Designing a minibinder against ComFB

The target is the late competence development protein ComFB from Methylococcaceae.

Target sequence: MSNINNYYERLVVDQLWSMAQKSKEPLPQDFIDDVACLALNRLPACYVRSMVDKSSYITDQAYQEMENAVAEAINQAIEQVRLNPRGQRD

Starting binder sequence: NSPILPFREVTKRLRAKAKKHDVEEDLEEYVQKLFRRPEPIYEDELDRIAEEIVAKIKARRAAQ

Co-folded model of the target and the binder:
């Protein structure tokens, strides 16, 4: 049986790694994990049975829209963590 | 500092290499392992990863 994956998980992880590389100071892993969780919960689910097929058939425009949605979800998640520091736990 | 490759691009390049070596039909399970990898995939490591995947598929076929 095929593995089912949420395609947004990879996009979120990659954008967070990029943000962490650009940061002047190390970002705590708990902060990164909290932001990832909140961002994924703000995104619609995008479950796929085949990563190869999804990557092959998705248009450039649709992929860019997913990247933009991820960026917005991450920004919103960061704001939420800053307003509620105890929310670092799932 | 090598750029992070978008996963869509990683997958497209792996598919092209797997097709060249006639192992495209076996590719999905390895792409899913890369998808679950904690760190991103950087441009400067993709050729090595692609060669390893093709070699693993060919070795598995030879052992059957």
């Amino acid at each position: 049986m095929s593995n089912i994956n949420n395609y947004y998980e990879r996009l979120v992880v990659d954008q967070l790694w990029s943000m962490a590389q650009k940061s002047k100071e190390p970002l705590p892993q708990d902060f990164i994990d909290d932001v990832a969780c909140l961002a994924l919960n703000r995104l619609p689910a995008c479950y796929v049975r085949s990563m190869v097929d999804k990557s092959s058939y998705i248009t450039d425009q649709a992929y860019q829209e997913m990247e933009n949605a991820v960026a917005e979800a991450i920004n919103q998640a960061i704001e939420q963590v800053r307003l509620n520091p105890r929310g670092q736990r799932d | 500092n090598s750029p992070i490759l978008p996963f869509r691009e990683v997958t497209k390049r792996l598919r092209a290499k797997a097709k060249k070596h006639d192992v495209e039909e076996d590719l999905e399970e390895y792409v899913q392992k890369l998808f679950r990898r904690p760190e991103p995939i950087y441009e400067d490591e993709l050729d090595r990863i692609a060669e390893e995947i093709v070699a693993k598929i060919k070795a598995r076929r030879a052992a059957q």

None of these binders was made or assayed, so every structure and binding effect described here is a prediction.

1. Glu28Ile, Gln32Asp and Phe35Ile, all in binder helix 2, are computed to be strongly unfavorable, so the starting sequence remains the baseline. Glu28 hydrogen bonds to target Ser50 and the backbone of Met51 and Val52; isoleucine cannot, and Asp32 takes over these bonds. Ile35 keeps target Met51 but loses the ring's packing against Asn5, Tyr7 and Arg10. Relocating the carboxylate apparently does not compensate for the combined changes.

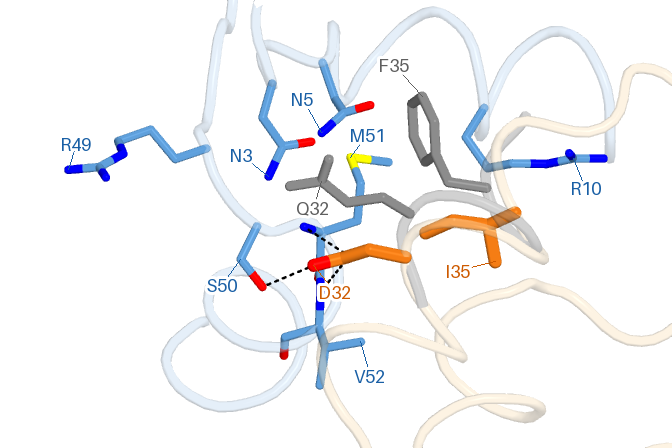
Phe35Ile and Gln32Asp near target Arg10, Ser50, Met51 and Val52, with old side chains gray, new ones orange and target residues blue. In every panel, a dashed line is a polar contact in that particular model; the description keeps to bonds found in a majority of the models.

2. Gln32Glu is predicted to be tolerated, with no clear gain, and is not kept. Both side chains rest against target Asn3, suggesting that this contact is indifferent to a negative charge.

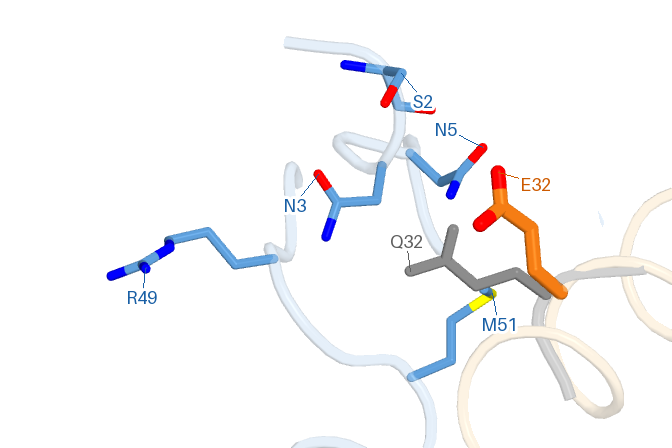
Gln32Glu with target Asn3, Asn5 and Arg49.

3. With Arg15Leu and Lys33Glu, predicted affinity is higher, and both join the baseline. In helix 1, Leu15 gives up arginine's hydrogen bond to target Ser56 but still touches Val52, a suitable partner for a nonpolar side chain. Binder position 33 has no lasting target contact in either form. Leucine is a plausible contributor, but the substitutions are not tested separately.

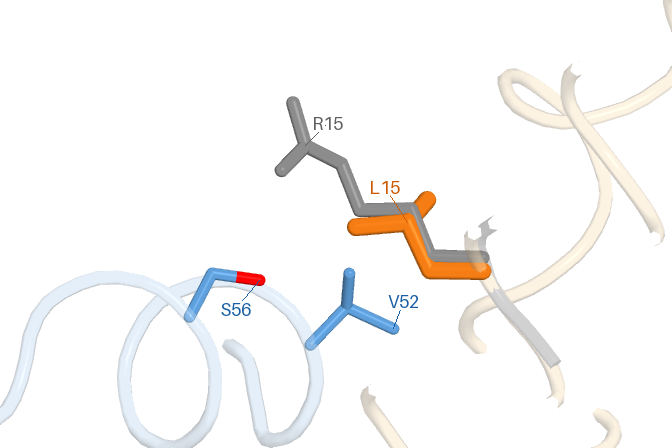
Arg15Leu beside target Val52 and Ser56.

4. The design with Arg8His, Val31Leu and Arg36Lys is predicted to bind far worse and is dropped. In helix 1, His8 still meets target Ser55, Ile58 and Tyr63, but lacks arginine's salt bridge to Asp60 and hydrogen bond to the Ile58 backbone. Histidine, shorter and mostly neutral, is probably a poor replacement. Lys36 also loses a hydrogen bond to target Asn5, while Leu31 keeps valine's partners, target Met51 and Val52.

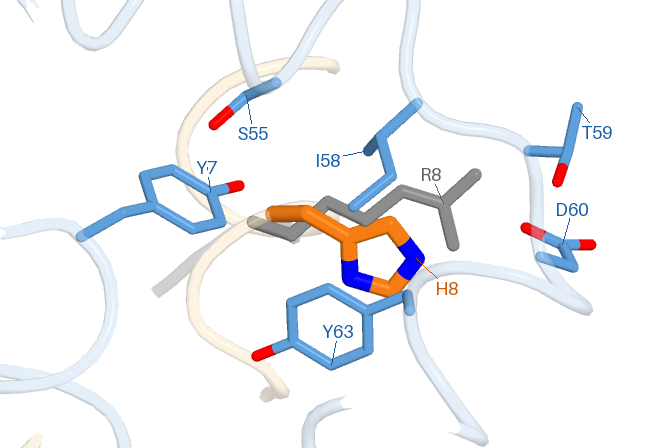
Arg8His among target Ser55, Ile58, Asp60 and Tyr63.

5. For Pro6Asn, the predicted effect is negative, so proline stays. In the loop before helix 1, Pro6 lies against target Tyr63, whereas asparagine only grazes Asp14, Tyr63 and Glu67. Proline may supply both a nonpolar contact and a useful restraint on the backbone.

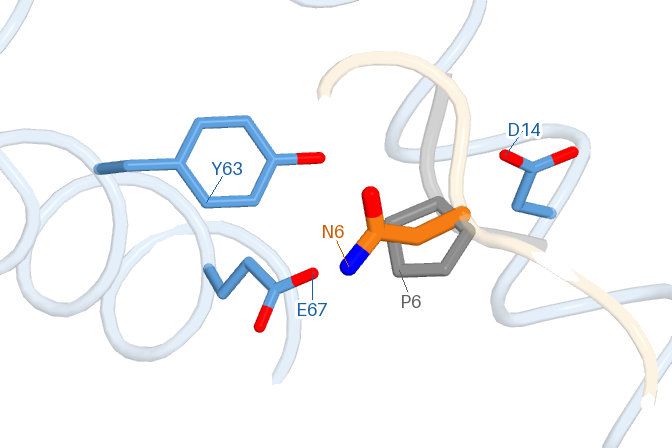
Pro6Asn with target Asp14, Tyr63 and Glu67.

6. Thr11Val is predicted to be advantageous and is carried forward. This helix 1 position contacts target Val52 and Ser55 before and after, and binder Phe7 gains contact with target Tyr7. Valine exchanges a hydroxyl for a methyl at nearly constant size, which likely avoids the cost of burying a polar group.

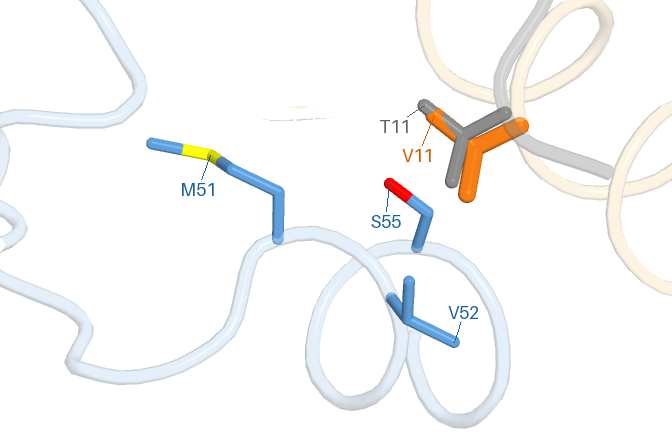
Thr11Val beside target Met51, Val52 and Ser55.

7. Predicted affinity is lower with Phe7Tyr, Glu28Ile and Arg37Lys, and the baseline stands. The binder shifts on the target, and its new tyrosine leaves target Tyr7 for Ser55. Ile28 forfeits glutamate's hydrogen bonds, and loop residue 37 loses its backbone hydrogen bond to target Arg10. Any of these changes could contribute.

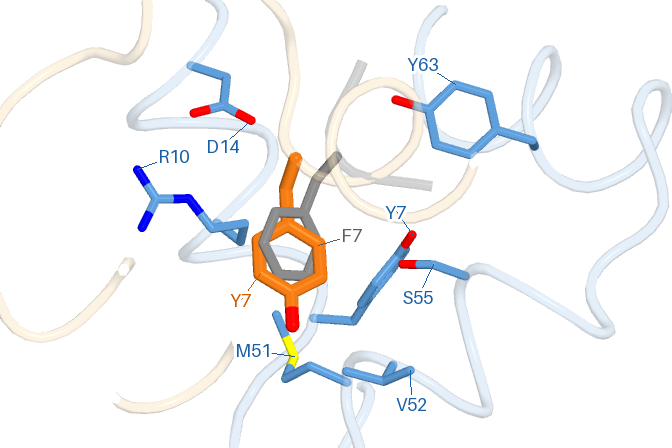
Phe7Tyr with target Tyr7, Arg10, Asp14, Met51 and Ser55.

8. Glu51Gln is computed to be roughly neutral and is not adopted. Neither residue at this helix 3 position engages the target consistently, which may explain why the charge matters little.

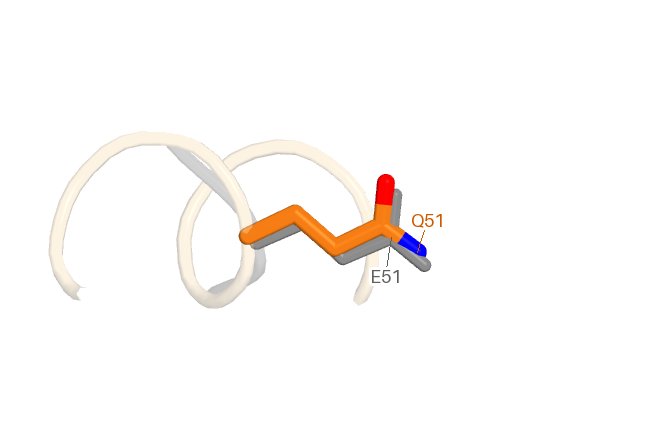
Glu51Gln, with no target residue near enough to show.

9. Together, Gln32Glu and Phe35Met are predicted to be damaging, and neither is kept. Glu32 hydrogen bonds to target Asn3 instead of Asn5. Met35 retains target Arg10 and Met51 but loses Asn5 and Tyr7. Since Gln32Glu alone is neutral on an earlier baseline, the missing aromatic ring is the likelier cause.

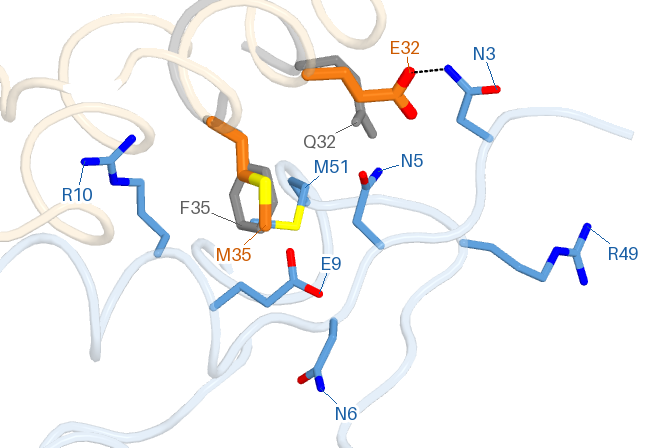
Phe35Met and Gln32Glu near target Asn3, Asn5, Arg10 and Met51.

10. Leu27Asp with Arg37Phe has a strongly negative predicted effect and is discarded. The binder cannot be placed reliably, so its new contacts are unknown. In the baseline, Leu27 in helix 2 touches target Val52, and the Arg37 backbone bonds to target Arg10. A charge beside that nonpolar valine could be costly.

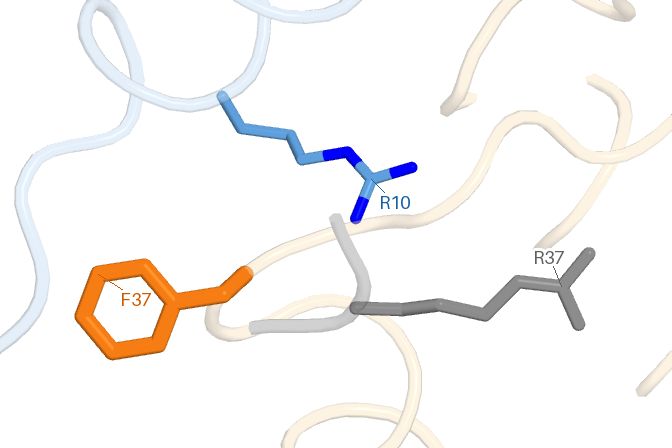
Arg37Phe with target Arg10.

11. Phe7Tyr, Phe35Val and Tyr42Glu give a design predicted to bind much worse, leaving the baseline unchanged. The new tyrosine keeps phenylalanine's packing partners, but the small Val35 loses packing against target Asn5, Tyr7 and Arg10. In the loop after helix 2, Glu42 lacks Tyr42's hydrogen bond to target Trp17. The lost contacts point toward binder positions 35 and 42 without excluding position 7.

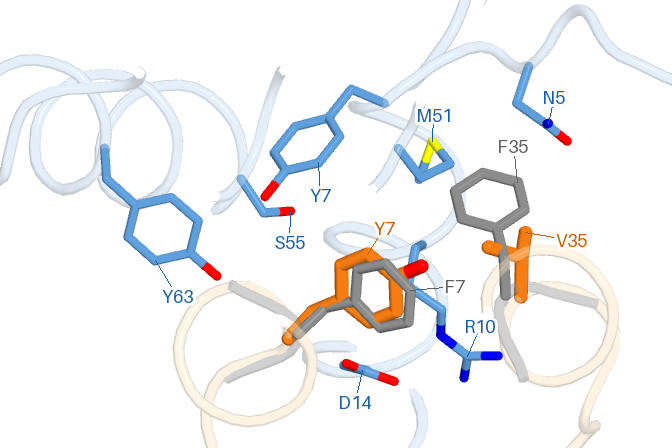
Phe7Tyr and Phe35Val among target Asn5, Tyr7, Arg10 and Met51.

12. Predicted affinity is about the same with Pro6Trp, Phe7Trp and Phe35Gln, which are not carried forward. Trp6 meets target Asp14 and Gln15 instead of Tyr63, while Trp7 keeps target Tyr7 and Arg10 but loses Met51. Gln35 packs less widely than phenylalanine but hydrogen bonds to target Asn5. These new interactions, with added hydrogen bonds elsewhere, may offset the losses.

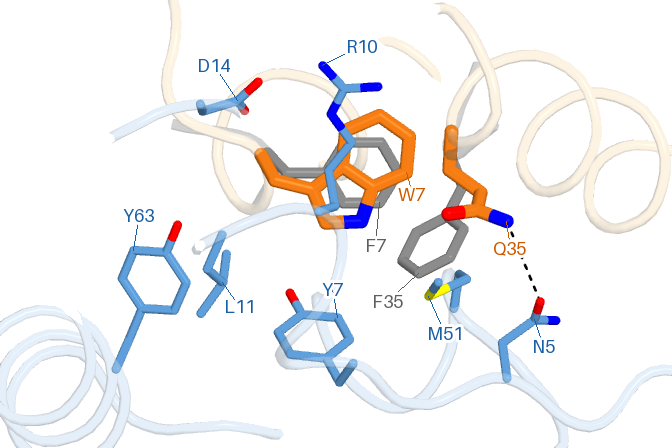
Phe7Trp and Phe35Gln with target Asn5, Tyr7, Arg10 and Met51.

13. His21Asn is predicted to be tolerated without real benefit, so the baseline keeps histidine. This helix 1 site forms no persistent target contact with either side chain, consistent with the neutral result.

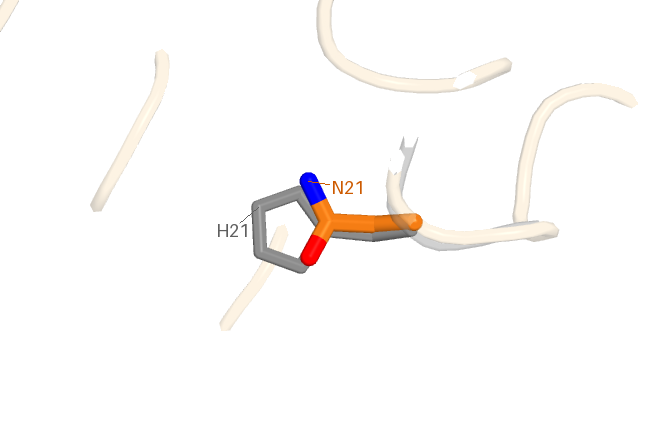
His21Asn, with no target residue close enough to appear.

14. The combination of Pro6Val, Glu28Trp and Phe35Met is computed to be highly unfavorable and is set aside. No dependable model of the complex emerges. It alters the binder's contacts with target Tyr63, the Ser50 to Val52 segment and the Arg10 region at once, perhaps removing too much support.

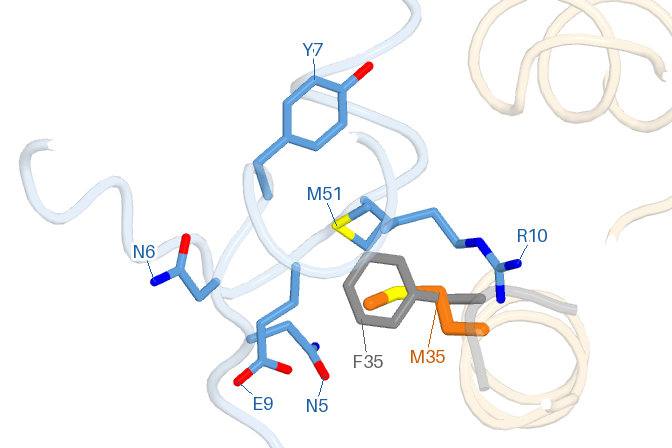
Phe35Met near target Asn5, Tyr7, Arg10 and Met51.

15. For Asp22Gly, Ile41Val and Lys56Arg, the predicted effect is positive, and all three enter the baseline. Binder positions 22 and 41 lie in loops and 56 in helix 3. None touches the target consistently before or after, so contacts do not explain the gain.

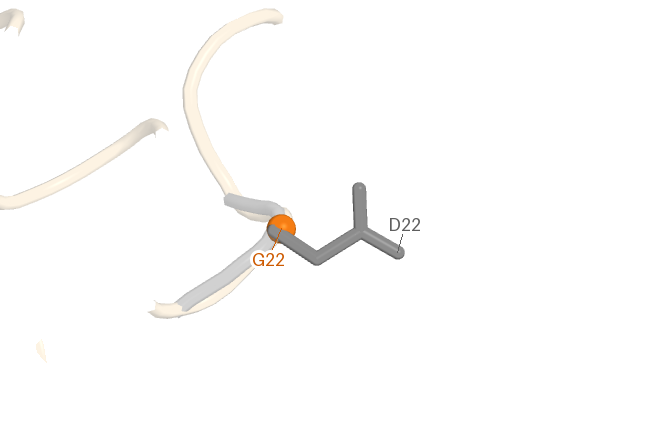
Asp22Gly, with no target residue within drawing range.

16. Phe7Tyr, Gln32Arg and Leu34Gln are predicted to be very damaging and are dropped. The binder's tyrosine loses contact with target Tyr7, and its backbone hydrogen bond moves from target Tyr63 to Asp14. Arg32 gives up the bond to target Asn5, and Gln34 loses a backbone bond to target Arg10. The cost may be shared among them.

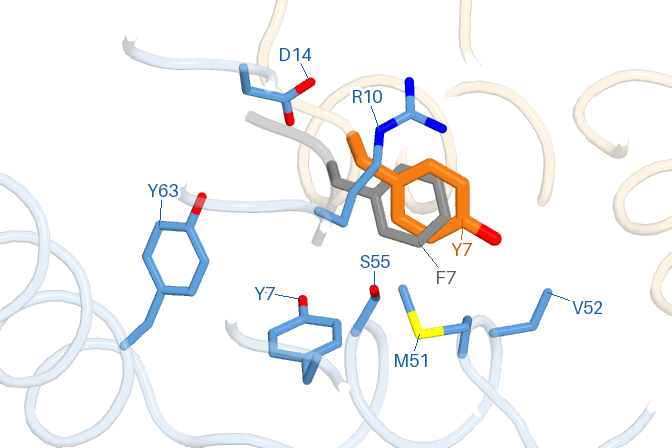
Phe7Tyr among target Tyr7, Arg10, Asp14 and Tyr63.

17. With Phe7Leu and Glu28Ile, predicted affinity is far lower, and the baseline holds. Leu7 retains the ring's packing partners and adds target Leu11, but loses the backbone bond to Tyr63. Ile28 touches target Ser50 and Val52 without hydrogen bonding, which suggests that packing there is no substitute for a carboxylate.

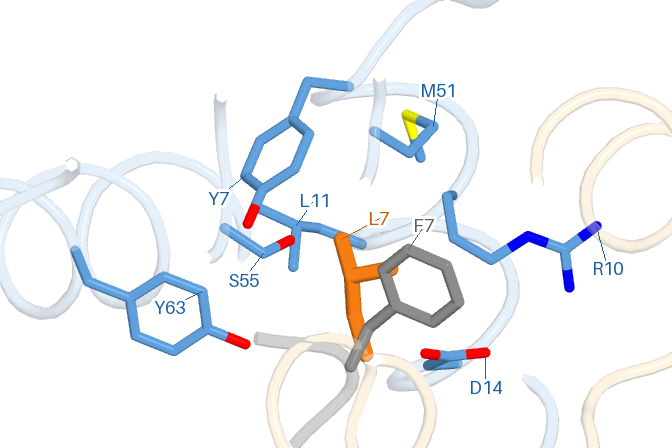
Phe7Leu with target Tyr7, Arg10, Leu11 and Met51.

18. Glu28Arg, Gln32Arg and Phe35Tyr are computed to be strongly unfavorable and are not kept. Arg28 loses glutamate's hydrogen bonds and brings a positive charge near target Arg49. Arg32 trades its bond to target Asn5 for contact with Met51. Tyr35 adds hydrogen bonds to target Glu9 and the Asn6 backbone, apparently too little to outweigh the losses and likely repulsion.

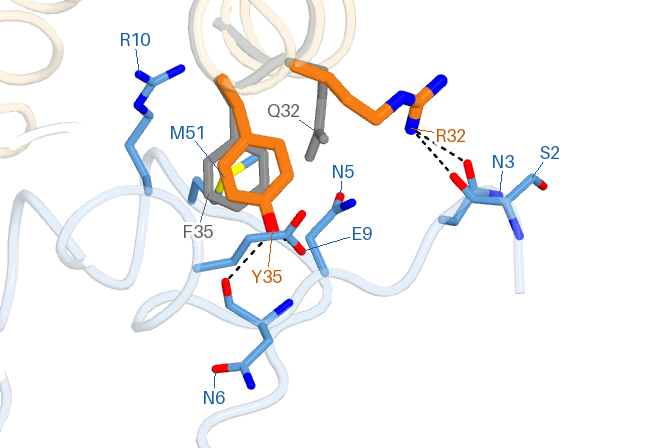
Phe35Tyr and Gln32Arg near target Asn5, Asn6, Glu9 and Met51.

The best overall is design 15, which carries Thr11Val, Arg15Leu, Asp22Gly, Lys33Glu, Ile41Val and Lys56Arg and is predicted to bind far better than the start.

Final binder sequence: NSPILPFREVVKRLLAKAKKHGVEEDLEEYVQELFRRPEPVYEDELDRIAEEIVARIKARRAAQ

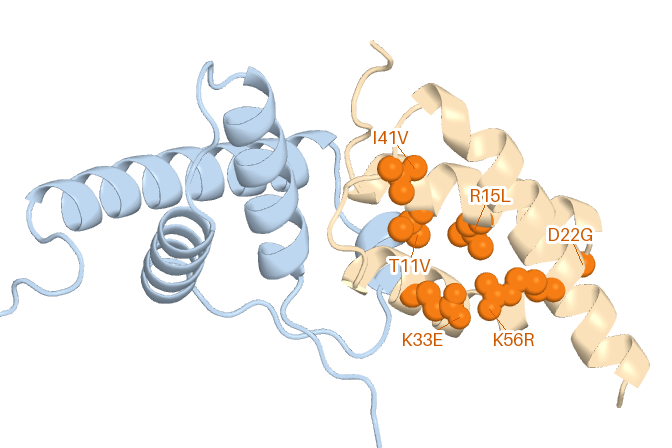
The final complex, with the target pale blue, the binder pale orange and side chains that differ from the start as orange spheres.

The predictions favor a nonpolar binder surface around target Met51 and Val52, formed by Val11, Leu15, Leu27 and Val31; Thr11Val is the only improvement isolated on its own. They also favor binder Pro6 against target Tyr63, and phenylalanines at binder positions 7 and 35 against target Tyr7, Arg10 and Met51, although Trp6, Trp7 and Gln35 together are a comparable alternative.

Around this core, the favored polar groups are binder Arg8, paired with target Asp60, and binder Glu28, bonded to target Ser50 and the adjoining backbone. Every design replacing either is predicted to bind worse, though always with other substitutions present. The best design also preserves backbone bonds from binder residues 34, 35 and 37 to target Arg10, and Tyr42's bond to target Trp17. The predictions argue against asparagine at binder position 6 and, on the evidence of combined substitutions, against tyrosine at 7, aspartate at 27, a nonpolar or positive residue at 28, and an aliphatic side chain at 35.